# Reading a minibinder's interface, swap by swap

The surface this binder covers is a patch of strands and connecting loops on an AA1-like domain-containing protein from Apiospora. Against it lies a 66-residue minibinder, made of a leading loop and two helices.

Target sequence: MQFTFVAAAALFGAAMAAPAPQANEIHESLTITKFSARKTDLKGTLDGPVSHIDFQLIKSVEEGTMAFLCTADAAEGETGIKTGNNSYRCNGGTDNKNYAFSLKAVKDQSTFQLLMIHQTAPAFGYQANVEIPTYCRAGGAETMICDQVADVTADLHL

Starting binder: NFFEEEDGEDIPLELFQILNKIFARMFRAAKEELKKAGLDVDDEKLIEAMSEESSEFVEEVLKALQ

All structures here are computed, so every effect on binding is a prediction rather than a measurement. Swaps are always in the binder, and each mutant is compared with the parent, the best design so far.

## 1. E5Y and E6N

Glu5 and Glu6, in the binder's leading loop, make no steady contact with the target. Is predicted binding impaired by E5Y and E6N?

No, it is preserved, and the starting design remains the parent. The mutant cannot be placed reliably on the target, so what the new side chains touch is unknown.

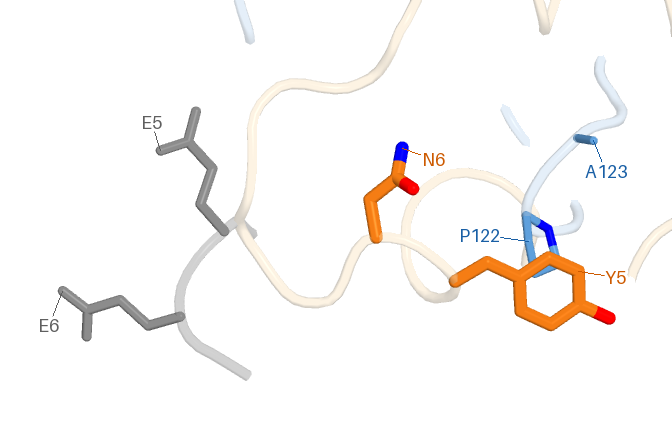
E5Y and E6N overlaid on the parent's pose near target Pro122 and Ala123, with old side chains gray, new ones orange and target residues blue. In every panel, a dashed line is a polar contact in that particular model; a bond that most other predictions lack is treated as absent in the text.

## 2. E32M and D43E

Binder Glu32, in helix 1, grazes target Gln22, while Asp43, in helix 2, sits near the like charge of target Glu25. What affinity change is expected from E32M with D43E?

None to speak of, so the parent stays. The pose is uncertain, but D43E keeps the negative charge and probably would not relieve any repulsion.

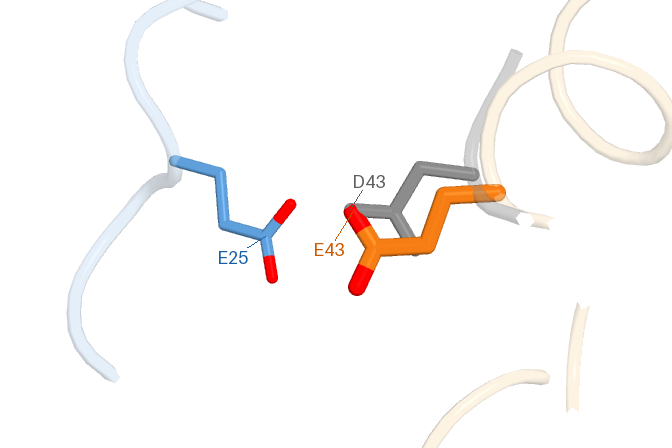
D43E overlaid on the parent's pose beside target Glu25.

## 3. N20Y and K31P

In helix 1, Asn20 hydrogen-bonds to the backbone of target Gly125, and Lys31 forms a salt bridge with target Glu25. With N20Y and K31P, is the binder predicted to be less sticky?

Yes, less sticky, and both swaps are dropped. No dependable pose emerges. Tyrosine may be too bulky for the asparagine's place, and proline both removes the charge and tends to break helices.

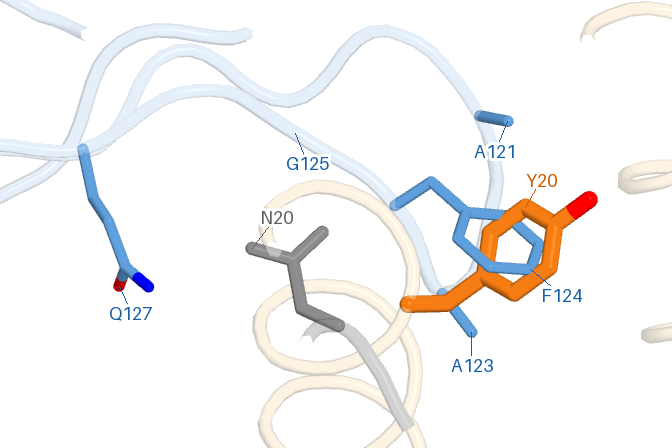
N20Y overlaid on the parent's pose near target Phe124, Gly125 and Gln127.

## 4. F3L and M50I

The binder's Phe3 rests on target Gln119 and makes a backbone hydrogen bond to target Arg89. Met50, in helix 2, has no steady partner. Should F3L with M50I bind more tightly or more loosely?

Neither; it is predicted to bind about as well, and the parent stays. Both swaps keep hydrophobic character, though the pose is too uncertain to show their contacts.

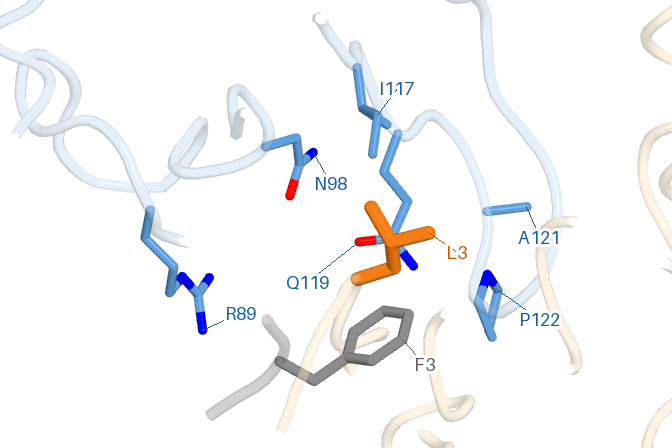
F3L overlaid on the parent's pose near target Arg89, Ile117 and Gln119.

## 5. E9P and S54D

Neither Glu9 in the leading loop nor Ser54 in helix 2 holds on to the target. Do E9P and S54D make a weaker binder in the model?

No, a stronger one, which becomes the parent. The pose shifts, and Asp54 lies against target Ala121, Ala123 and Phe124, hydrogen-bonding to the Ala123 backbone. Pro9 just brushes target Pro122. Binder Met50 reaches target Phe124, while the Lys31 salt bridge disappears.

A carboxylate is a good partner for an exposed backbone NH, and proline may stiffen the binder's loop. Either could account for the gain.

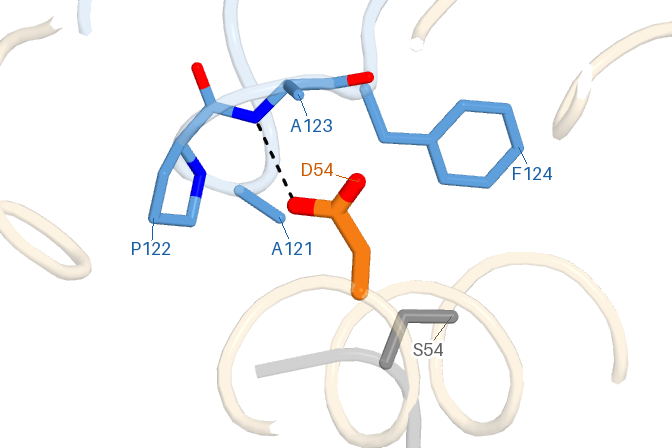
S54D by target Ala121, Ala123 and Phe124, with the old binder laid onto the new pose.

## 6. E5Y and A24V

Binder Glu5 still has no steady partner, and Ala24, in helix 1, touches target Leu158. Is predicted binding impaired by E5Y and A24V?

Not at all; it is greatly enhanced, and this mutant is the new parent. The pose shifts again. Tyr5 settles against target Asn98 and the stretch from Gln119 to Pro122, hydrogen-bonding to the Thr120 backbone. Val24 spans target Phe124 and Leu158.

Both swaps appear to bury more surface. Since E5Y brought no gain in the first mutant, any benefit from it probably depends on the pose or the accompanying swaps.

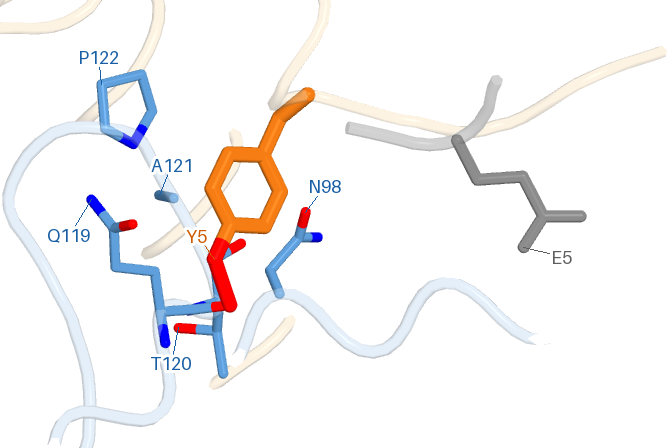
E5Y by target Asn98 and Gln119 through Pro122, with the old binder laid onto the new pose.

## 7. S51N and V58I

In helix 2, Ser51 nestles against target Thr120 and hydrogen-bonds to it, while Val58 touches target Pro122 and Ala123. What is the expected affinity change for S51N with V58I?

A large decrease, so the parent stays. Both new residues keep the old contacts, and Asn51 adds target Ala121, though binder Ile47 leaves target Thr120. These small changes do not explain the drop; the larger side chains may crowd a close fit.

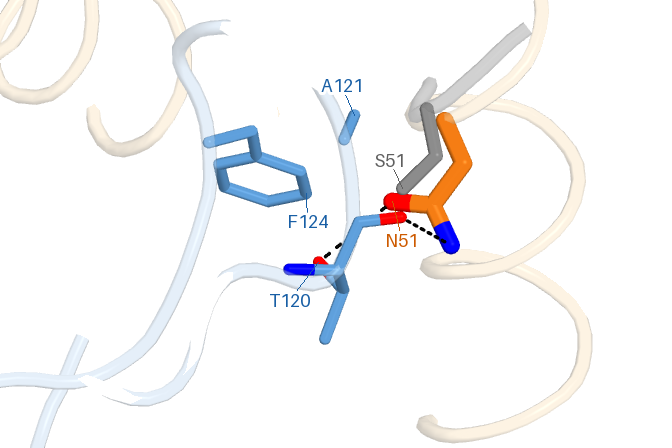
S51N near target Thr120, Ala121 and Phe124.

## 8. F3L and I47V

In the current pose, binder Phe3 has no lasting contact, while Ile47, in helix 2, touches target Ile26, Thr120 and Leu158. Do F3L and I47V leave the modelled binder less sticky?

No, it becomes stickier, and both swaps are carried forward. Leu3 reaches target Ile117 and Gln119, and binder Glu6 gains a backbone hydrogen bond to target Asn98. Val47 keeps target Ile26 and Thr120 but gives up Leu158. The loop may be better seated, although F3L gave no gain earlier and valine may deserve the credit.

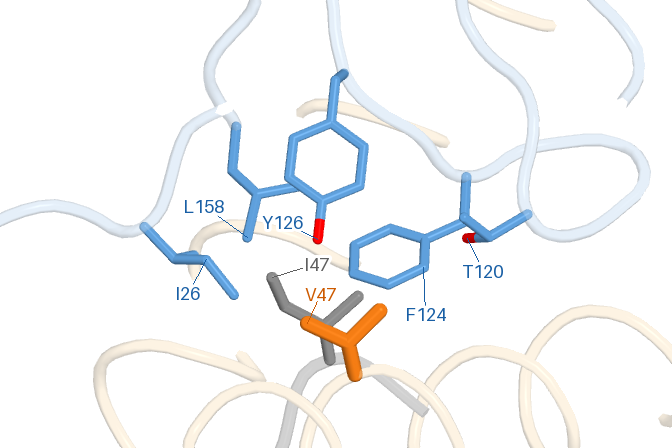
I47V among target Ile26, Thr120 and Leu158.

## 9. D43E and M50I

Binder Asp43 now leans on target Ile26, and Met50 on target Phe124. Is the mutant with D43E and M50I predicted to bind more tightly or more loosely?

Neither, so the parent is kept. Both contacts survive, and Glu43 adds a hydrogen bond to the backbone of target Ile26. These positions seem to tolerate similar side chains, and an extra bond need not bring a gain.

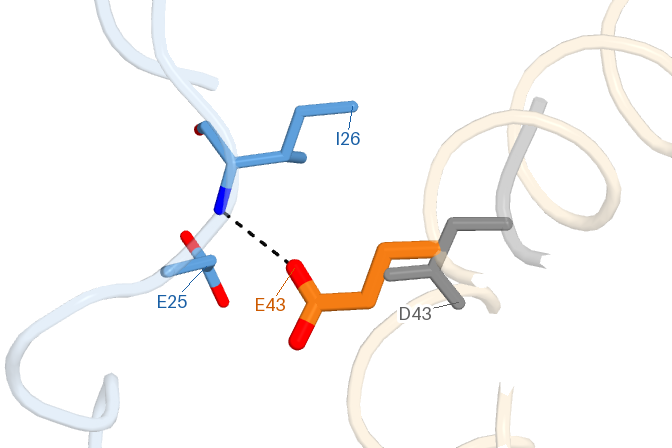
D43E beside target Glu25 and Ile26.

## 10. Y5L and M50F

Binder Tyr5 covers target Asn98 and Gln119 through Pro122, bonding to the Thr120 backbone, while Met50 meets target Phe124. Do Y5L and M50F weaken predicted binding?

Yes, and neither is kept. Leu5 holds most of the tyrosine's contacts but loses target Thr120, as it has no hydroxyl to offer. Phe50 touches target Phe124 and the target's own Phe3. The missing hydrogen bond is a plausible cause, though the bulkier Phe50 could also contribute.

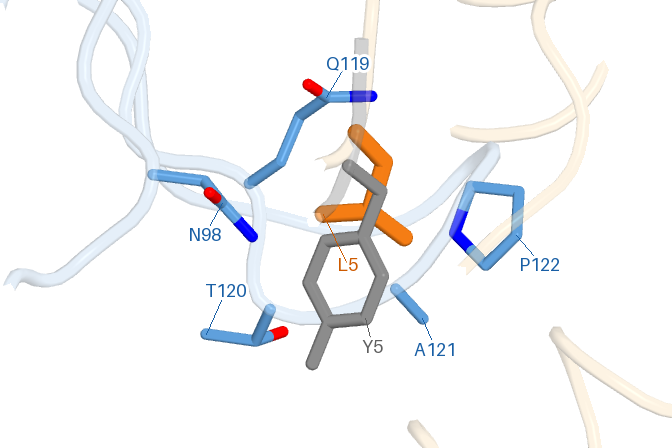
Y5L against target Asn98 and Gln119 through Pro122.

## 11. L13I and E53N

Leu13, early in helix 1, rests on target Asn85, and Glu53, in helix 2, has no steady partner. Is computed binding impaired by L13I and E53N?

Yes, severely, and the parent stays. Ile13 still touches target Asn85, Asn53 stays free, and binder Phe16 loses target Gln119. The contacts hardly account for such a loss. Both new residues favor helices less than those they replace, which may matter.

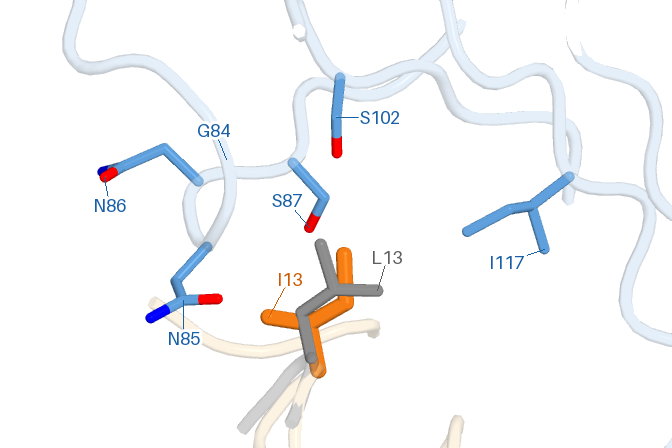
L13I near target Asn85, Asn86 and Ser87.

## 12. F16I and L19S

In helix 1, Phe16 sits among target Ile117, Gln119, Ala123, Phe124 and Gln127, and Leu19 covers target Ala123. How should F16I with L19S change the predicted affinity?

It falls sharply, and the swaps are discarded. The mutant has no trustworthy pose. Isoleucine probably cannot fill the space of the ring, and serine removes hydrophobic cover next to it.

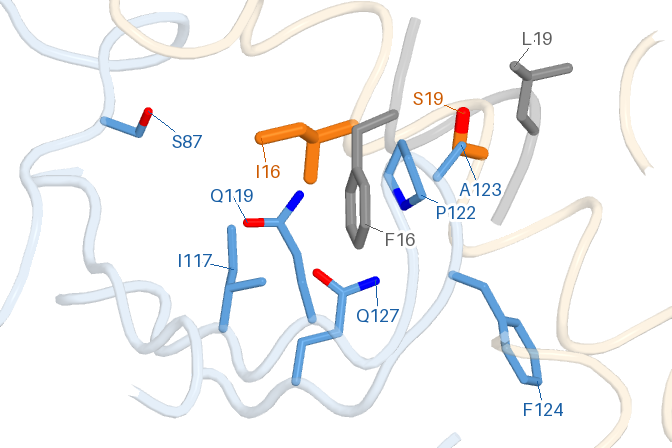
F16I and L19S overlaid on the parent's pose near target Ile117, Ala123 and Phe124.

## 13. F27D and M50V

Binder Phe27, in helix 1, lies on target Leu158, and Met50 on target Phe124. With F27D and M50V, is the binder expected to be less sticky?

Yes, much less, so the parent stays. The pose is unresolved. Aspartate would put a charge against a nonpolar side chain, which is likely costly, and valine may be too short to stand in for methionine.

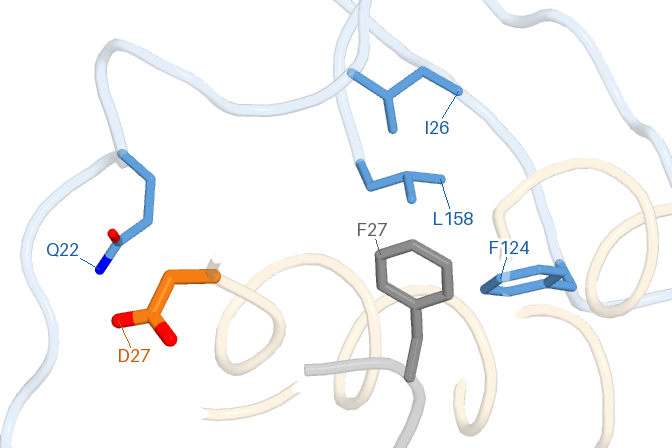
F27D overlaid on the parent's pose near target Ile26, Phe124 and Leu158.

## 14. F16L and R28L

Binder Phe16 fills its site between target Ile117 and Phe124. Arg28, further along helix 1, forms a salt bridge with target Glu25 and hydrogen-bonds to the Leu158 backbone. Would F16L with R28L bind more tightly or more loosely?

Far more loosely, by prediction, and the parent is unchanged. No reliable placement is found. Leucine cannot make the arginine's polar bonds, and a second loss involving binder Phe16 suggests that its ring matters, although neither mutant isolates it.

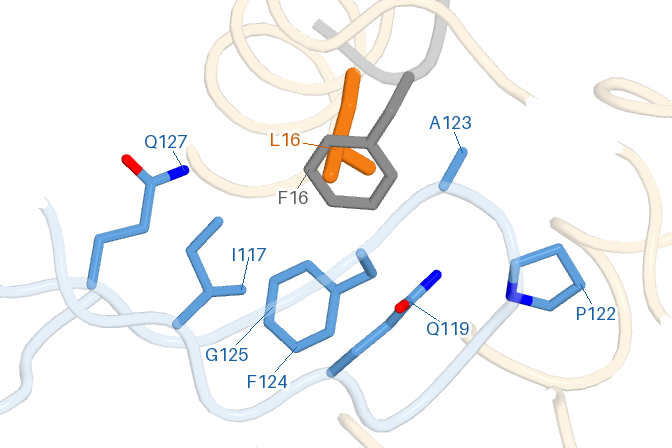
F16L near target Ile117, Gln119, Phe124 and Gln127.

## 15. E14L and E53D

Glu14, in helix 1, touches and hydrogen-bonds to target Asn85, while binder Glu53 remains unpartnered. Do E14L and E53D make a weaker binder in the model?

Yes, much weaker, and both are dropped. Leu14 loses hold of the target, Asp53 touches target Thr4, and binder Arg28 loses its bond to target Leu158. Removing the partner of target Asn85 may be costly, as may aspartate's poor fit in a helix.

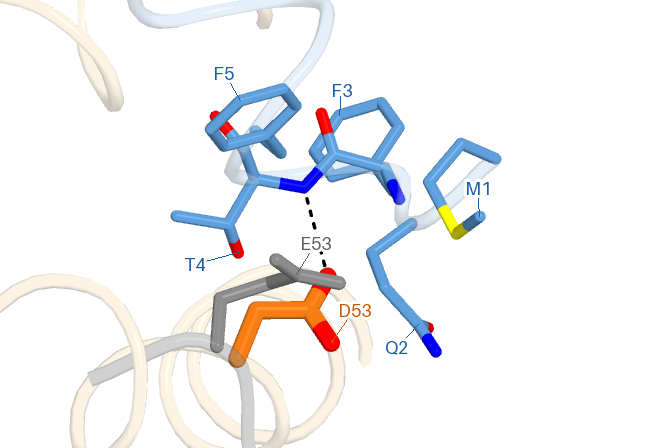
E53D near target Phe3, Thr4 and Phe5.

## 16. M50E and S51T

Binder Met50 contacts target Phe124, and its neighbor Ser51 hydrogen-bonds to target Thr120. Is predicted binding impaired by M50E and S51T?

Yes, greatly, so the parent stays. The model cannot settle on a pose. Glutamate likely suits the aromatic target residue poorly, and threonine, like asparagine before it, may be too large for the serine's place.

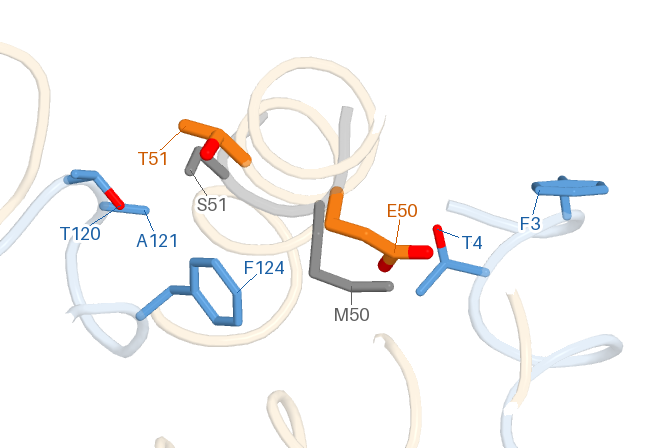
M50E and S51T near target Thr120, Ala121 and Phe124.

## 17. L3S and E53I

Binder Leu3 lies against target Ile117 and Gln119, and Glu53 has no steady contact. What affinity change is expected from L3S with E53I?

Little or none, and the parent is kept. Ser3 only skims target Arg89, and Ile53 finds no partner. Binder Tyr5 and Glu6 lose their hydrogen bonds to target Thr120 and Asn98, while the binder's Phe16 picks up target Pro122.

Those loop contacts may be dispensable, or gains elsewhere may offset them. Binder position 53 evidently does not require glutamate, at least in this pairing.

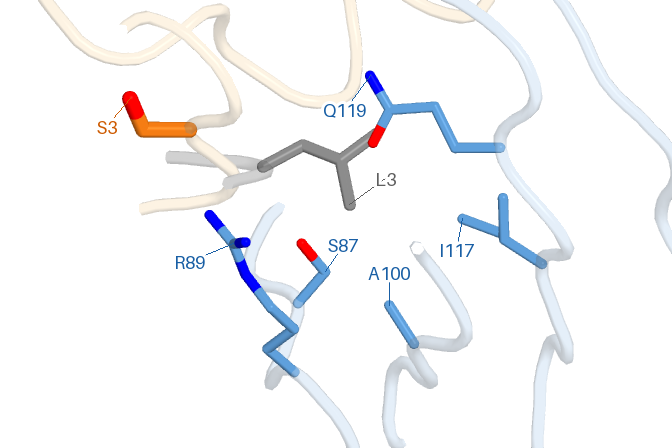
L3S near target Arg89, Ile117 and Gln119.

## 18. F23L and D54K

Phe23, in helix 1, meets target Phe124. Binder Asp54 lies on target Ala121, Ala123 and Phe124 and bonds to the Ala123 backbone. Do F23L and D54K make the binder less sticky in the model?

Yes, far less, and the parent stays. Leu23 touches target Ala123 and Phe124, but Lys54 keeps only Phe124. Binder Met50 loses its contact, and Ser51 its hydrogen bond. Lysine cannot accept a bond from a backbone NH, which may unseat helix 2, though losing the Phe23 ring could also hurt.

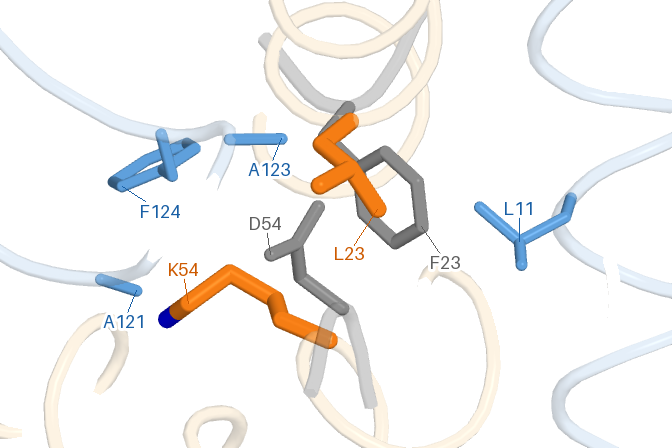
F23L and D54K by target Ala123 and Phe124, with the old binder laid onto the new pose.

## What this target wants

The best design is mutant 8, which carries F3L, E5Y, E9P, A24V, I47V and S54D. It is predicted to bind far better than the starting design, with a confidently modelled interface.

Its sequence: NFLEYEDGPDIPLELFQILNKIFVRMFRAAKEELKKAGLDVDDEKLVEAMSEEDSEFVEEVLKALQ

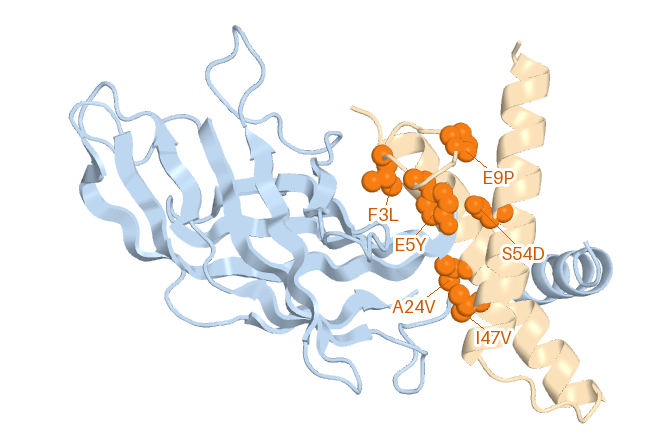
The whole final complex, with the target pale blue, the binder pale orange and side chains that differ from the start as orange spheres.

The predictions favor a binder that wraps the target from Gln119 to Gly125. Because swaps came in pairs, each preference below is an inference.

Around target Phe124 and Leu158, they favor hydrophobic side chains: the binder's Phe16, Phe23, Val24 and Phe27, and methionine or isoleucine at 50, with Leu19 covering target Ala123. Among these sit polar binder residues that fit closely: Asp54 at the target's Ala123 backbone, Asn20 at its Gly125 backbone, and a small Ser51 at its Thr120. Tyrosine at binder position 5 offers both a broad ring and a hydroxyl. At the rim, the predictions favor keeping binder Glu14 by target Asn85 and Arg28 by target Glu25.

Binder positions 3 and 43 look more forgiving. The changes to avoid are shrinking the binder's aromatic side chains, placing acids at 27 or 50, enlarging Ser51, reversing the charge at 54, and putting proline inside a helix.